The target was a cyclophilin TM1367-like domain-containing protein from Candidatus Verstraetearchaeota.

Target sequence: MPSSKESEIPILIEFESAKAEGVLSRILSPRTVESIVGALPFTSRTFLWKEEIYFETPVSAGPEKPRSTVTPGTLAYWPPSRAFCVFFGDSQPYSPVNVVGKLVSPLEAVRRVKRGEWVTVRMKC

Starting nanobody sequence: QLQLVESGGGLVQAGGSMRLSCAASRNINNYIMGWHRQAPGKQRELVAKIGGGMIDYADSVKGRFTISRDNTKNTVYLQMNSLKVEDTAVYYCAALSVFWRESYWGQGTQVTVSS

The predicted pose of the binder on its target:
């Protein structure tokens, strides 16, 4: 039914050096998550900042239920650079983020990721 | 490469007002701009920042200070009202490039609030 939609959307985050599974949650940031899902699949280049992997998306979204604190494994969207963010340690966002989901894979799966890797985000089918 | 120059500091009586300016050497659209301060013997602390469609203030200045920006002049302002002696500090303009997350700092301007 087209009116029925999953509140959680499984995704794959495929780096050159690692593959990780995550889940997006419409409950967390509904408009941001909808925009991200509508843009899947997309490819980008990674940056690192502390214990955060981030990369640009084709999504343009403003702040939505912005949070200044996150936990390890959080997936988020950072409006200033239209970035998809993967938090893999205790680091906190530089400024508030729209929380969009969490990693399902262990945090260790992404610790080897380097700046400048190609990354593809796609729905897990 | 991004240069930041603060102005507008000085001596002011408690309860007074002061406006700080920060002129940037180039376009500031892709930066989060902010003000920090450092009192003698204390760590530098965030006062306010603006960018990404958001404005953020330290609890100690909410309701008294207002950050704003004029992108046509590449300038950021801090309007400080109802000043207290504890607001005495060197105030620094700061910028973070949103893509590279590199920080840039001005030289600072002294604000002294007398009782």
């Amino acid at each position: 039914m087209p009116s029925s939609k999953e509140s959680e959307i499984p995704i794959l985050i495929e780096f050159e050096s690692a593959k990780a599974e995550g889940v997006l949650s419409r409950i967390l940031s509904p408009r941001t998550v909808e925009s991200i899902v509508g843009a899947l699949p997309f490819t980008s280049r990674t940056f690192l900042w502390k214990e955060e992997i981030y990369f640009e998306t084709p999504v343009s979204a403003g702040p939505e239920k912005p949070r200044s604190t996150v936990t390890p494994g959080t997936l988020a969207y950072w409006p200033p650079s239209r970035a998809f963010c993967v938090f893999f340690g205790d680091s906190q966002p530089y400024s508030p983020v729209n929380v969009v989901g969490k990693l399902v894979s262990p945090l260790e799966a992404v610790r080897r990721v380097k700046r400048g890797e190609w990354v593809t985000v796609r729905m897990k089918c | 490469q991004l240069q930041l120059v603060e102005s507008g500091g000085g001596l002011v009586q408690a309860g007074g007002s002061m406006r700080l300016s920060c002129a940037a050497s180039r376009n500031i659209n892709n930066y989060i701009m902010g003000w920090h301060r450092q009192a003698p013997g204390k760590q530098r602390e965030l006062v306010a920042k603006i960018g990404g469609g958001m404005i953020d203030y330290a609890d100690s200045v909410k309701g008294r200070f207002t950050i704003s920006r004029d992108n046509t002049k590449n300038t950021v302002y801090l309007q400080m009202n109802s000043l207290k002696v504890e607001d005495t500090a060197v105030y620094y303009c700061a910028a973070l490039s949103v893509f590279w997350r590199e920080s840039y700092w001005g030289q600072g301007t002294q604000v002294t609030v007398s009782s």

Every structure and every effect of a sequence change came from a prediction model, and none was measured.

Let's begin with the swap of D to V at position 56, in the nanobody's CDR2, counting sequentially along the chain. Per the model, it probably enhanced recognition of the target greatly. The aspartate had made no steady contact, whereas the valine rested against target P96, and binder K49 now also leaned on target Y94. A nonpolar side chain plausibly suited the proline ring better than a charge did. This became the baseline, our best design so far.

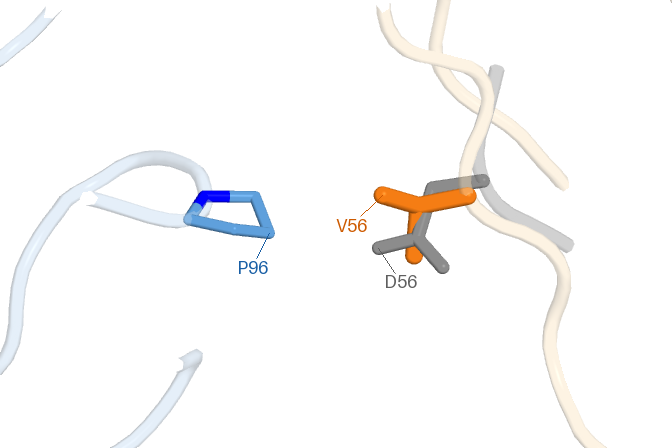
D to V at position 56 beside target P96, with the old side chain gray, the new one orange and the target blue. Only one of the repeated predictions is pictured each time, with dashes for its possible hydrogen bonds; the description keeps to bonds found in a majority of the models.

The next step paired V to F at position 98 with F to N at position 99, both in CDR3. My guess from the prediction was that they weakened binding severely. Binder V98 had nestled against target W78, P80 and S81, while F99 had touched target E56 and S81 and hydrogen-bonded through its backbone to target Y54. The variant could not be placed reliably, so I couldn't separate added bulk from a lost ring. The baseline stayed.

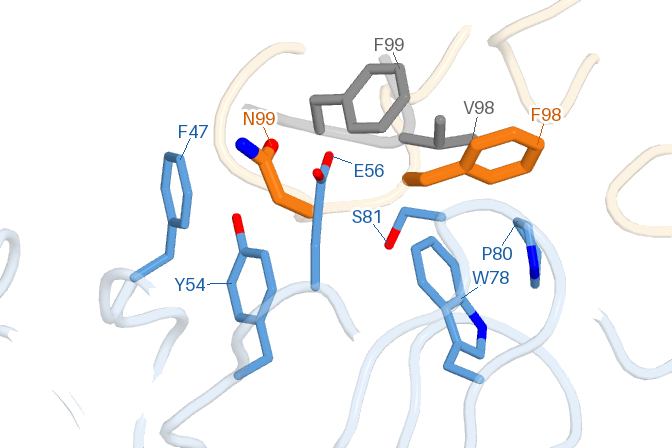
V to F at position 98 and F to N at position 99, overlaid on the baseline pose near target Y54, E56, W78 and S81.

Then came L to Y at position 96, in CDR3. According to the structural model, it sharply decreased binding. The leucine had touched target Y94; the tyrosine kept that contact, reached target W49 and W78, and hydrogen-bonded to W49. Notice that the contacts looked richer and did not explain the loss. Leucine remained.

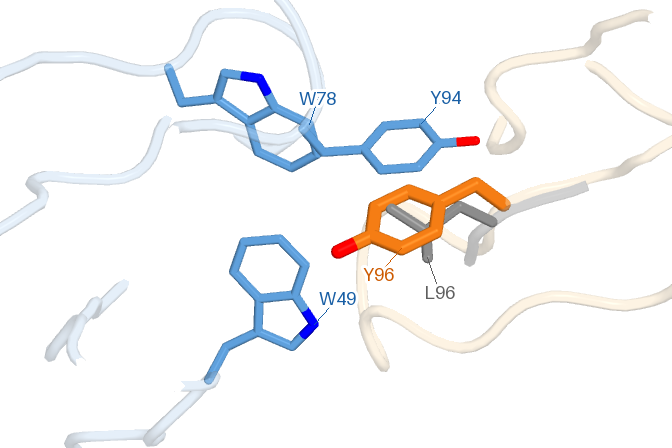
L to Y at position 96, with target W49, W78 and Y94.

Another step combined G to M at position 52, in CDR2, with V to I at position 98. Per the model, the pair probably impaired recognition badly. The glycine had skimmed target P63, P79 and P80, and the valine had also sat against P80. Both swaps added bulk, so crowding was plausible, but no dependable pose emerged to show it. Neither was kept.

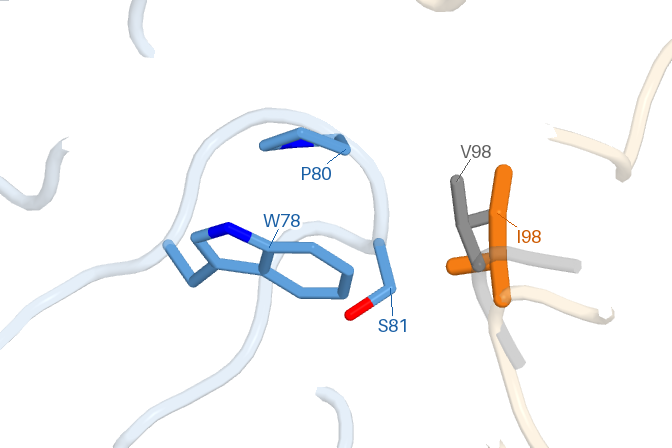
V to I at position 98, with target W78, P80 and S81.

Next were M to V at position 54, in CDR2, and S to E at position 103, in CDR3. My guess from the modelling was that they strengthened binding. The valine kept methionine's contacts with target P63 and P96 but gave up P66. The glutamate grazed target Y94, where serine had held no steady contact. A less flexible side chain may have suited the prolines, though neither swap was tested alone. Both entered the baseline.

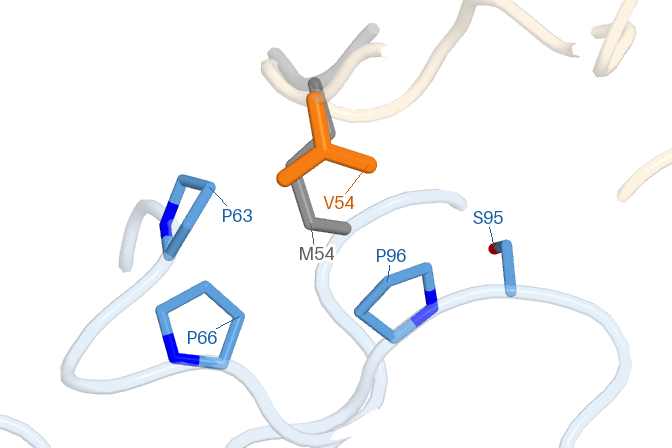
M to V at position 54, with target P63, P66, S95 and P96.

On that background came K to I at position 49, in CDR2. According to the structural model, it decreased binding. The lysine had lain against target Y94 and hydrogen-bonded to its backbone; isoleucine, whose side chain cannot donate such a bond, merely brushed target P80 and S95. Contacts shifted elsewhere too: binder I32 lost target Y94, and binder V54 traded target P63 and P96 for P80. The lysine may have held this region in register, and it stayed.

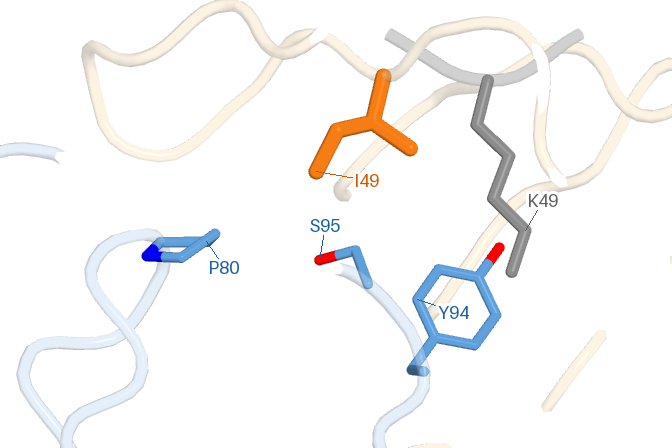
K to I at position 49, with target P80, Y94 and S95.

Over in CDR1, the swap was I to L at position 32. Per the model, it probably impaired recognition. Both isomers touched target W78, P80 and Y94, so the contacts offered no explanation. Perhaps branching close to the backbone, as in isoleucine, fitted these rings better. The baseline was unchanged.

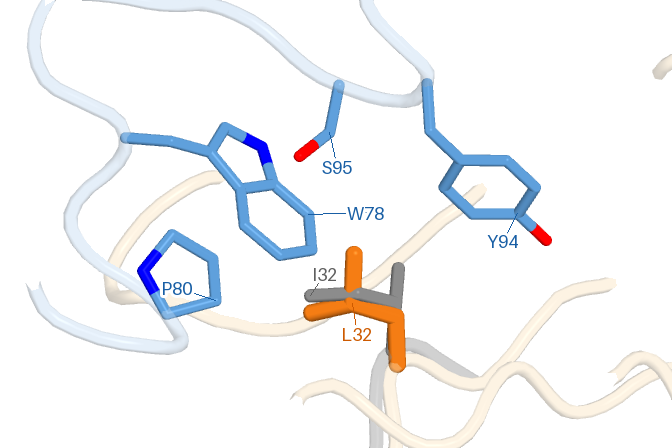
I to L at position 32, with target W78, P80, Y94 and S95.

The following step joined K to M at position 49 with V to T at position 98. My guess, going by the model, was that they weakened binding greatly. Methionine lay against target Y94 and S95 without lysine's hydrogen bond. Threonine, valine's shape with a polar hydroxyl, lost steady contact with target W78, P80 and S81. Binder W100 picked up target R115, but binder V54 left target P96 and binder F99 left target S81. Either swap could have been responsible, and both were dropped.

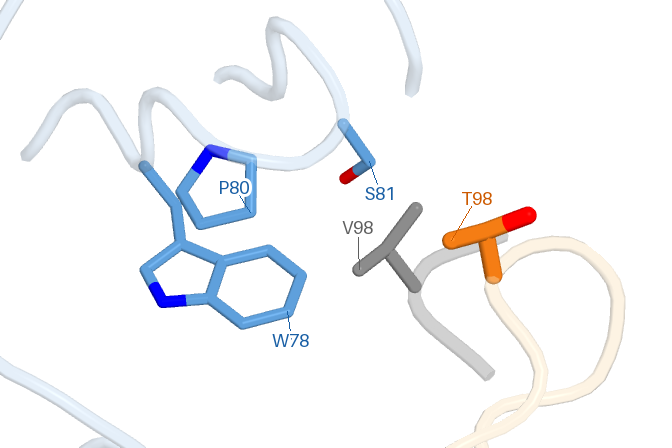
V to T at position 98, with target W78, P80 and S81.

Then came I to H at position 32. According to the structural model, binding fell steeply, and the pose became uncertain. My inference was that a flat, polar ring was a poor substitute for a hydrocarbon against target W78, P80 and Y94. Histidine was not carried forward.

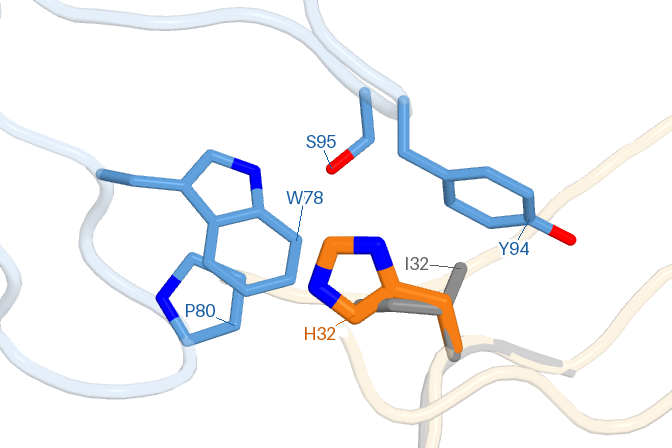
I to H at position 32, overlaid on the baseline pose near target W78, P80 and Y94.

Back in CDR3, the swap was R to A at position 101. Per the model, it probably impaired recognition severely. The arginine had lain against target W49, Y54 and W78 and formed a salt bridge with target E52. Aromatic rings beside an acid are a natural home for a flat, positive group. Alanine offered neither reach nor charge, and the model found no convincing placement. The baseline held.

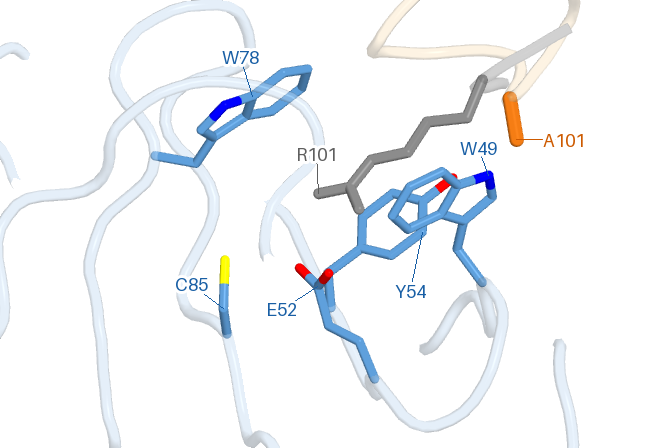
R to A at position 101, overlaid on the baseline pose near target W49, E52, Y54 and W78.

The next step was R to N at position 101. My guess from the prediction was that it left binding far weaker. There was no trustworthy pose to inspect, but asparagine, short and neutral, could not have replaced the salt bridge to target E52. Polarity alone was apparently insufficient, and arginine stayed.

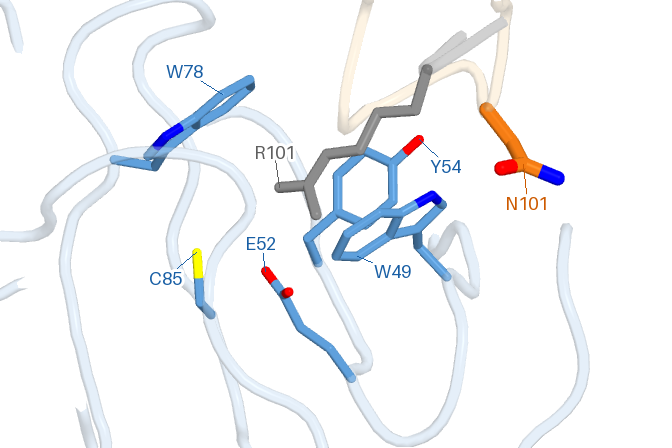
R to N at position 101, overlaid on the baseline pose near target W49, E52, Y54 and W78.

Then came I to V at position 32. According to the structural model, it increased binding. Valine touched target W78, P80 and Y94 just as isoleucine had, so the contacts alone did not explain the gain. Together with leucine and histidine, it suggested a preference for a compact, nonpolar side chain branched near the backbone. V32 joined the baseline.

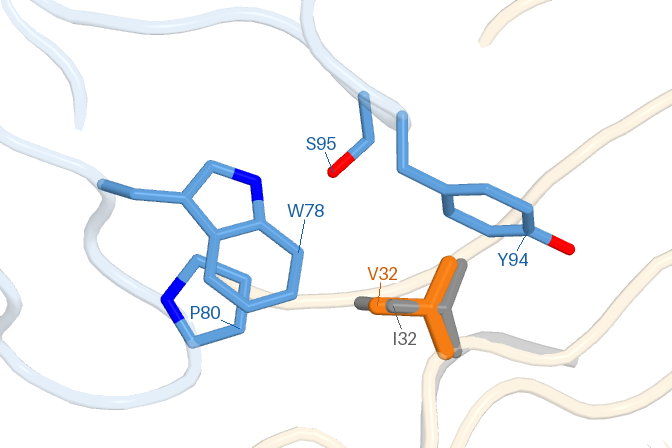
I to V at position 32, with target W78, P80, Y94 and S95.

From there, the swap was R to K at position 101. Per the model, it probably impaired recognition a great deal, leaving no reliable pose. Lysine kept the positive charge, so I inferred that arginine's broad guanidinium group mattered, being able both to lie against the target's rings and to pair with its E52. Arginine was retained.

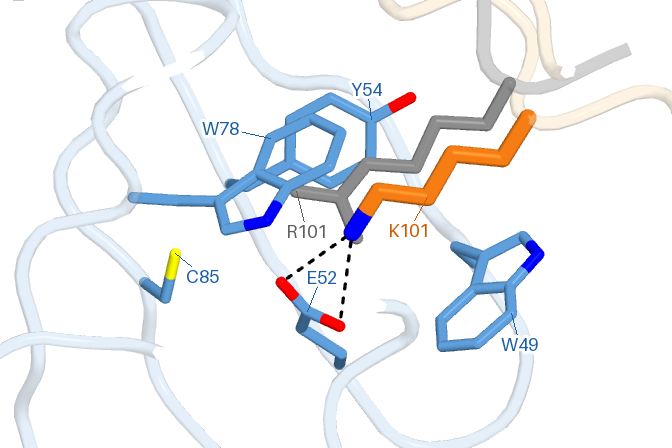
R to K at position 101, with target W49, E52, Y54 and W78.

In CDR2, the next step was G to T at position 51. My guess from the computed result was that it weakened binding sharply. Glycine had lightly touched target P80, whereas threonine grazed target S95. Meanwhile binder V32 lost target P80, and binder L96 lost a contact it had by then made with target W78. The added side chain may have nudged the nanobody out of its seat. Glycine stayed.

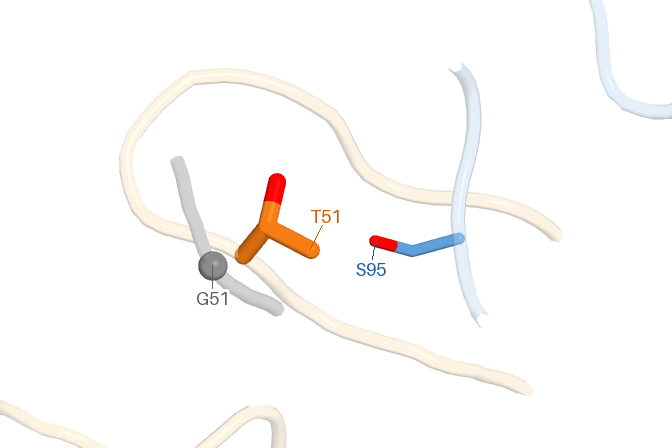
G to T at position 51, with target S95.

Another step combined F to D at position 99 with R to Y at position 101. According to the structural model, binding decreased greatly, and the variant could not be positioned with confidence. Aspartate may have brought a like charge near target E56, and tyrosine lacked the charge to pair with target E52, but I couldn't apportion the blame. Neither swap was kept.

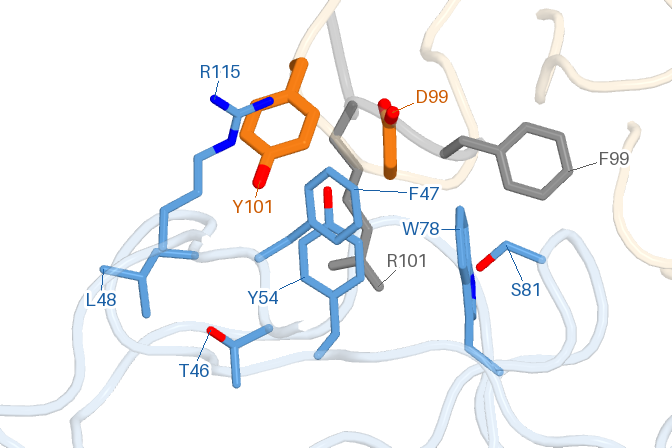
F to D at position 99 and R to Y at position 101, overlaid on the baseline pose near target F47, Y54, W78 and S81.

Next came V to L at position 32 with K to G at position 49. Per the model, they probably impaired recognition severely. Both original residues had touched target Y94. Leucine had already fared poorly here, and glycine removed the hydrogen-bonding side chain, though without a credible pose their shares were unclear. The baseline stood.

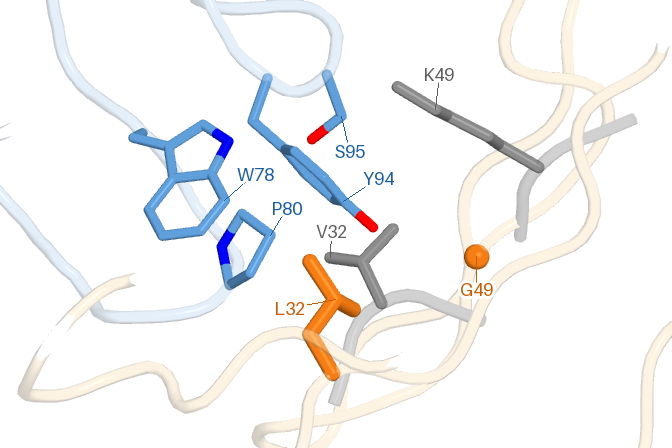
V to L at position 32 and K to G at position 49, with target W78, P80, Y94 and S95.

Then V to Y at position 54 was paired with L to W at position 96. My guess from the model was that they weakened binding greatly. The valine had rested on target P63 and P96, and the leucine on target W78 and Y94. Large rings may have overfilled either site, but the pose was too uncertain to tell. Both swaps were set aside.

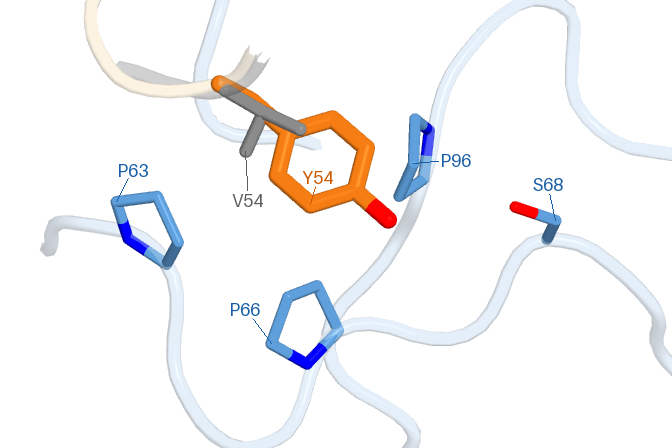
V to Y at position 54, overlaid on the baseline pose near target P63, P66, S68 and P96.

So the best design differed from the start by carrying V32, V54, V56 and E103. It was predicted to bind far better, with a confidently modelled interface.

Its sequence: QLQLVESGGGLVQAGGSMRLSCAASRNINNYVMGWHRQAPGKQRELVAKIGGGVIVYADSVKGRFTISRDNTKNTVYLQMNSLKVEDTAVYYCAALSVFWREEYWGQGTQVTVSS

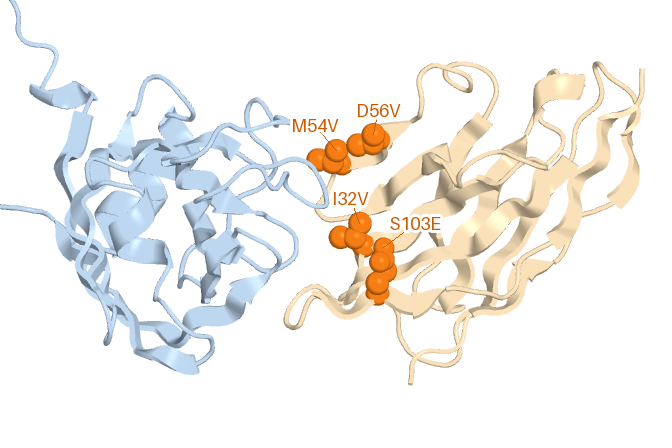
The whole final complex, with the target pale blue, the binder pale orange and side chains that differ from the start as orange spheres.

What, then, did this target want from a binder? In CDR3, the predictions favored arginine at 101, set against target W49, Y54 and W78 and paired with E52; even lysine was no substitute. Around target W78, P80 and Y94, they favored modest nonpolar side chains: valine at 32, leucine at 96 and, judging only from paired swaps, valine at 98. Binder F99 supplied a ring and a backbone hydrogen bond, while binder W100, never varied, rested on target F47.

In CDR2, they favored lysine at 49 to reach the backbone of target Y94, glycine at 51, and valine at 56 against target P96. Valine at 54 also met the target's prolines, though it shared its credit with glutamate at 103. The things to avoid, by these predictions, were extra bulk at close-fitting positions, polar replacements for the small nonpolar residues, and any loss of that arginine.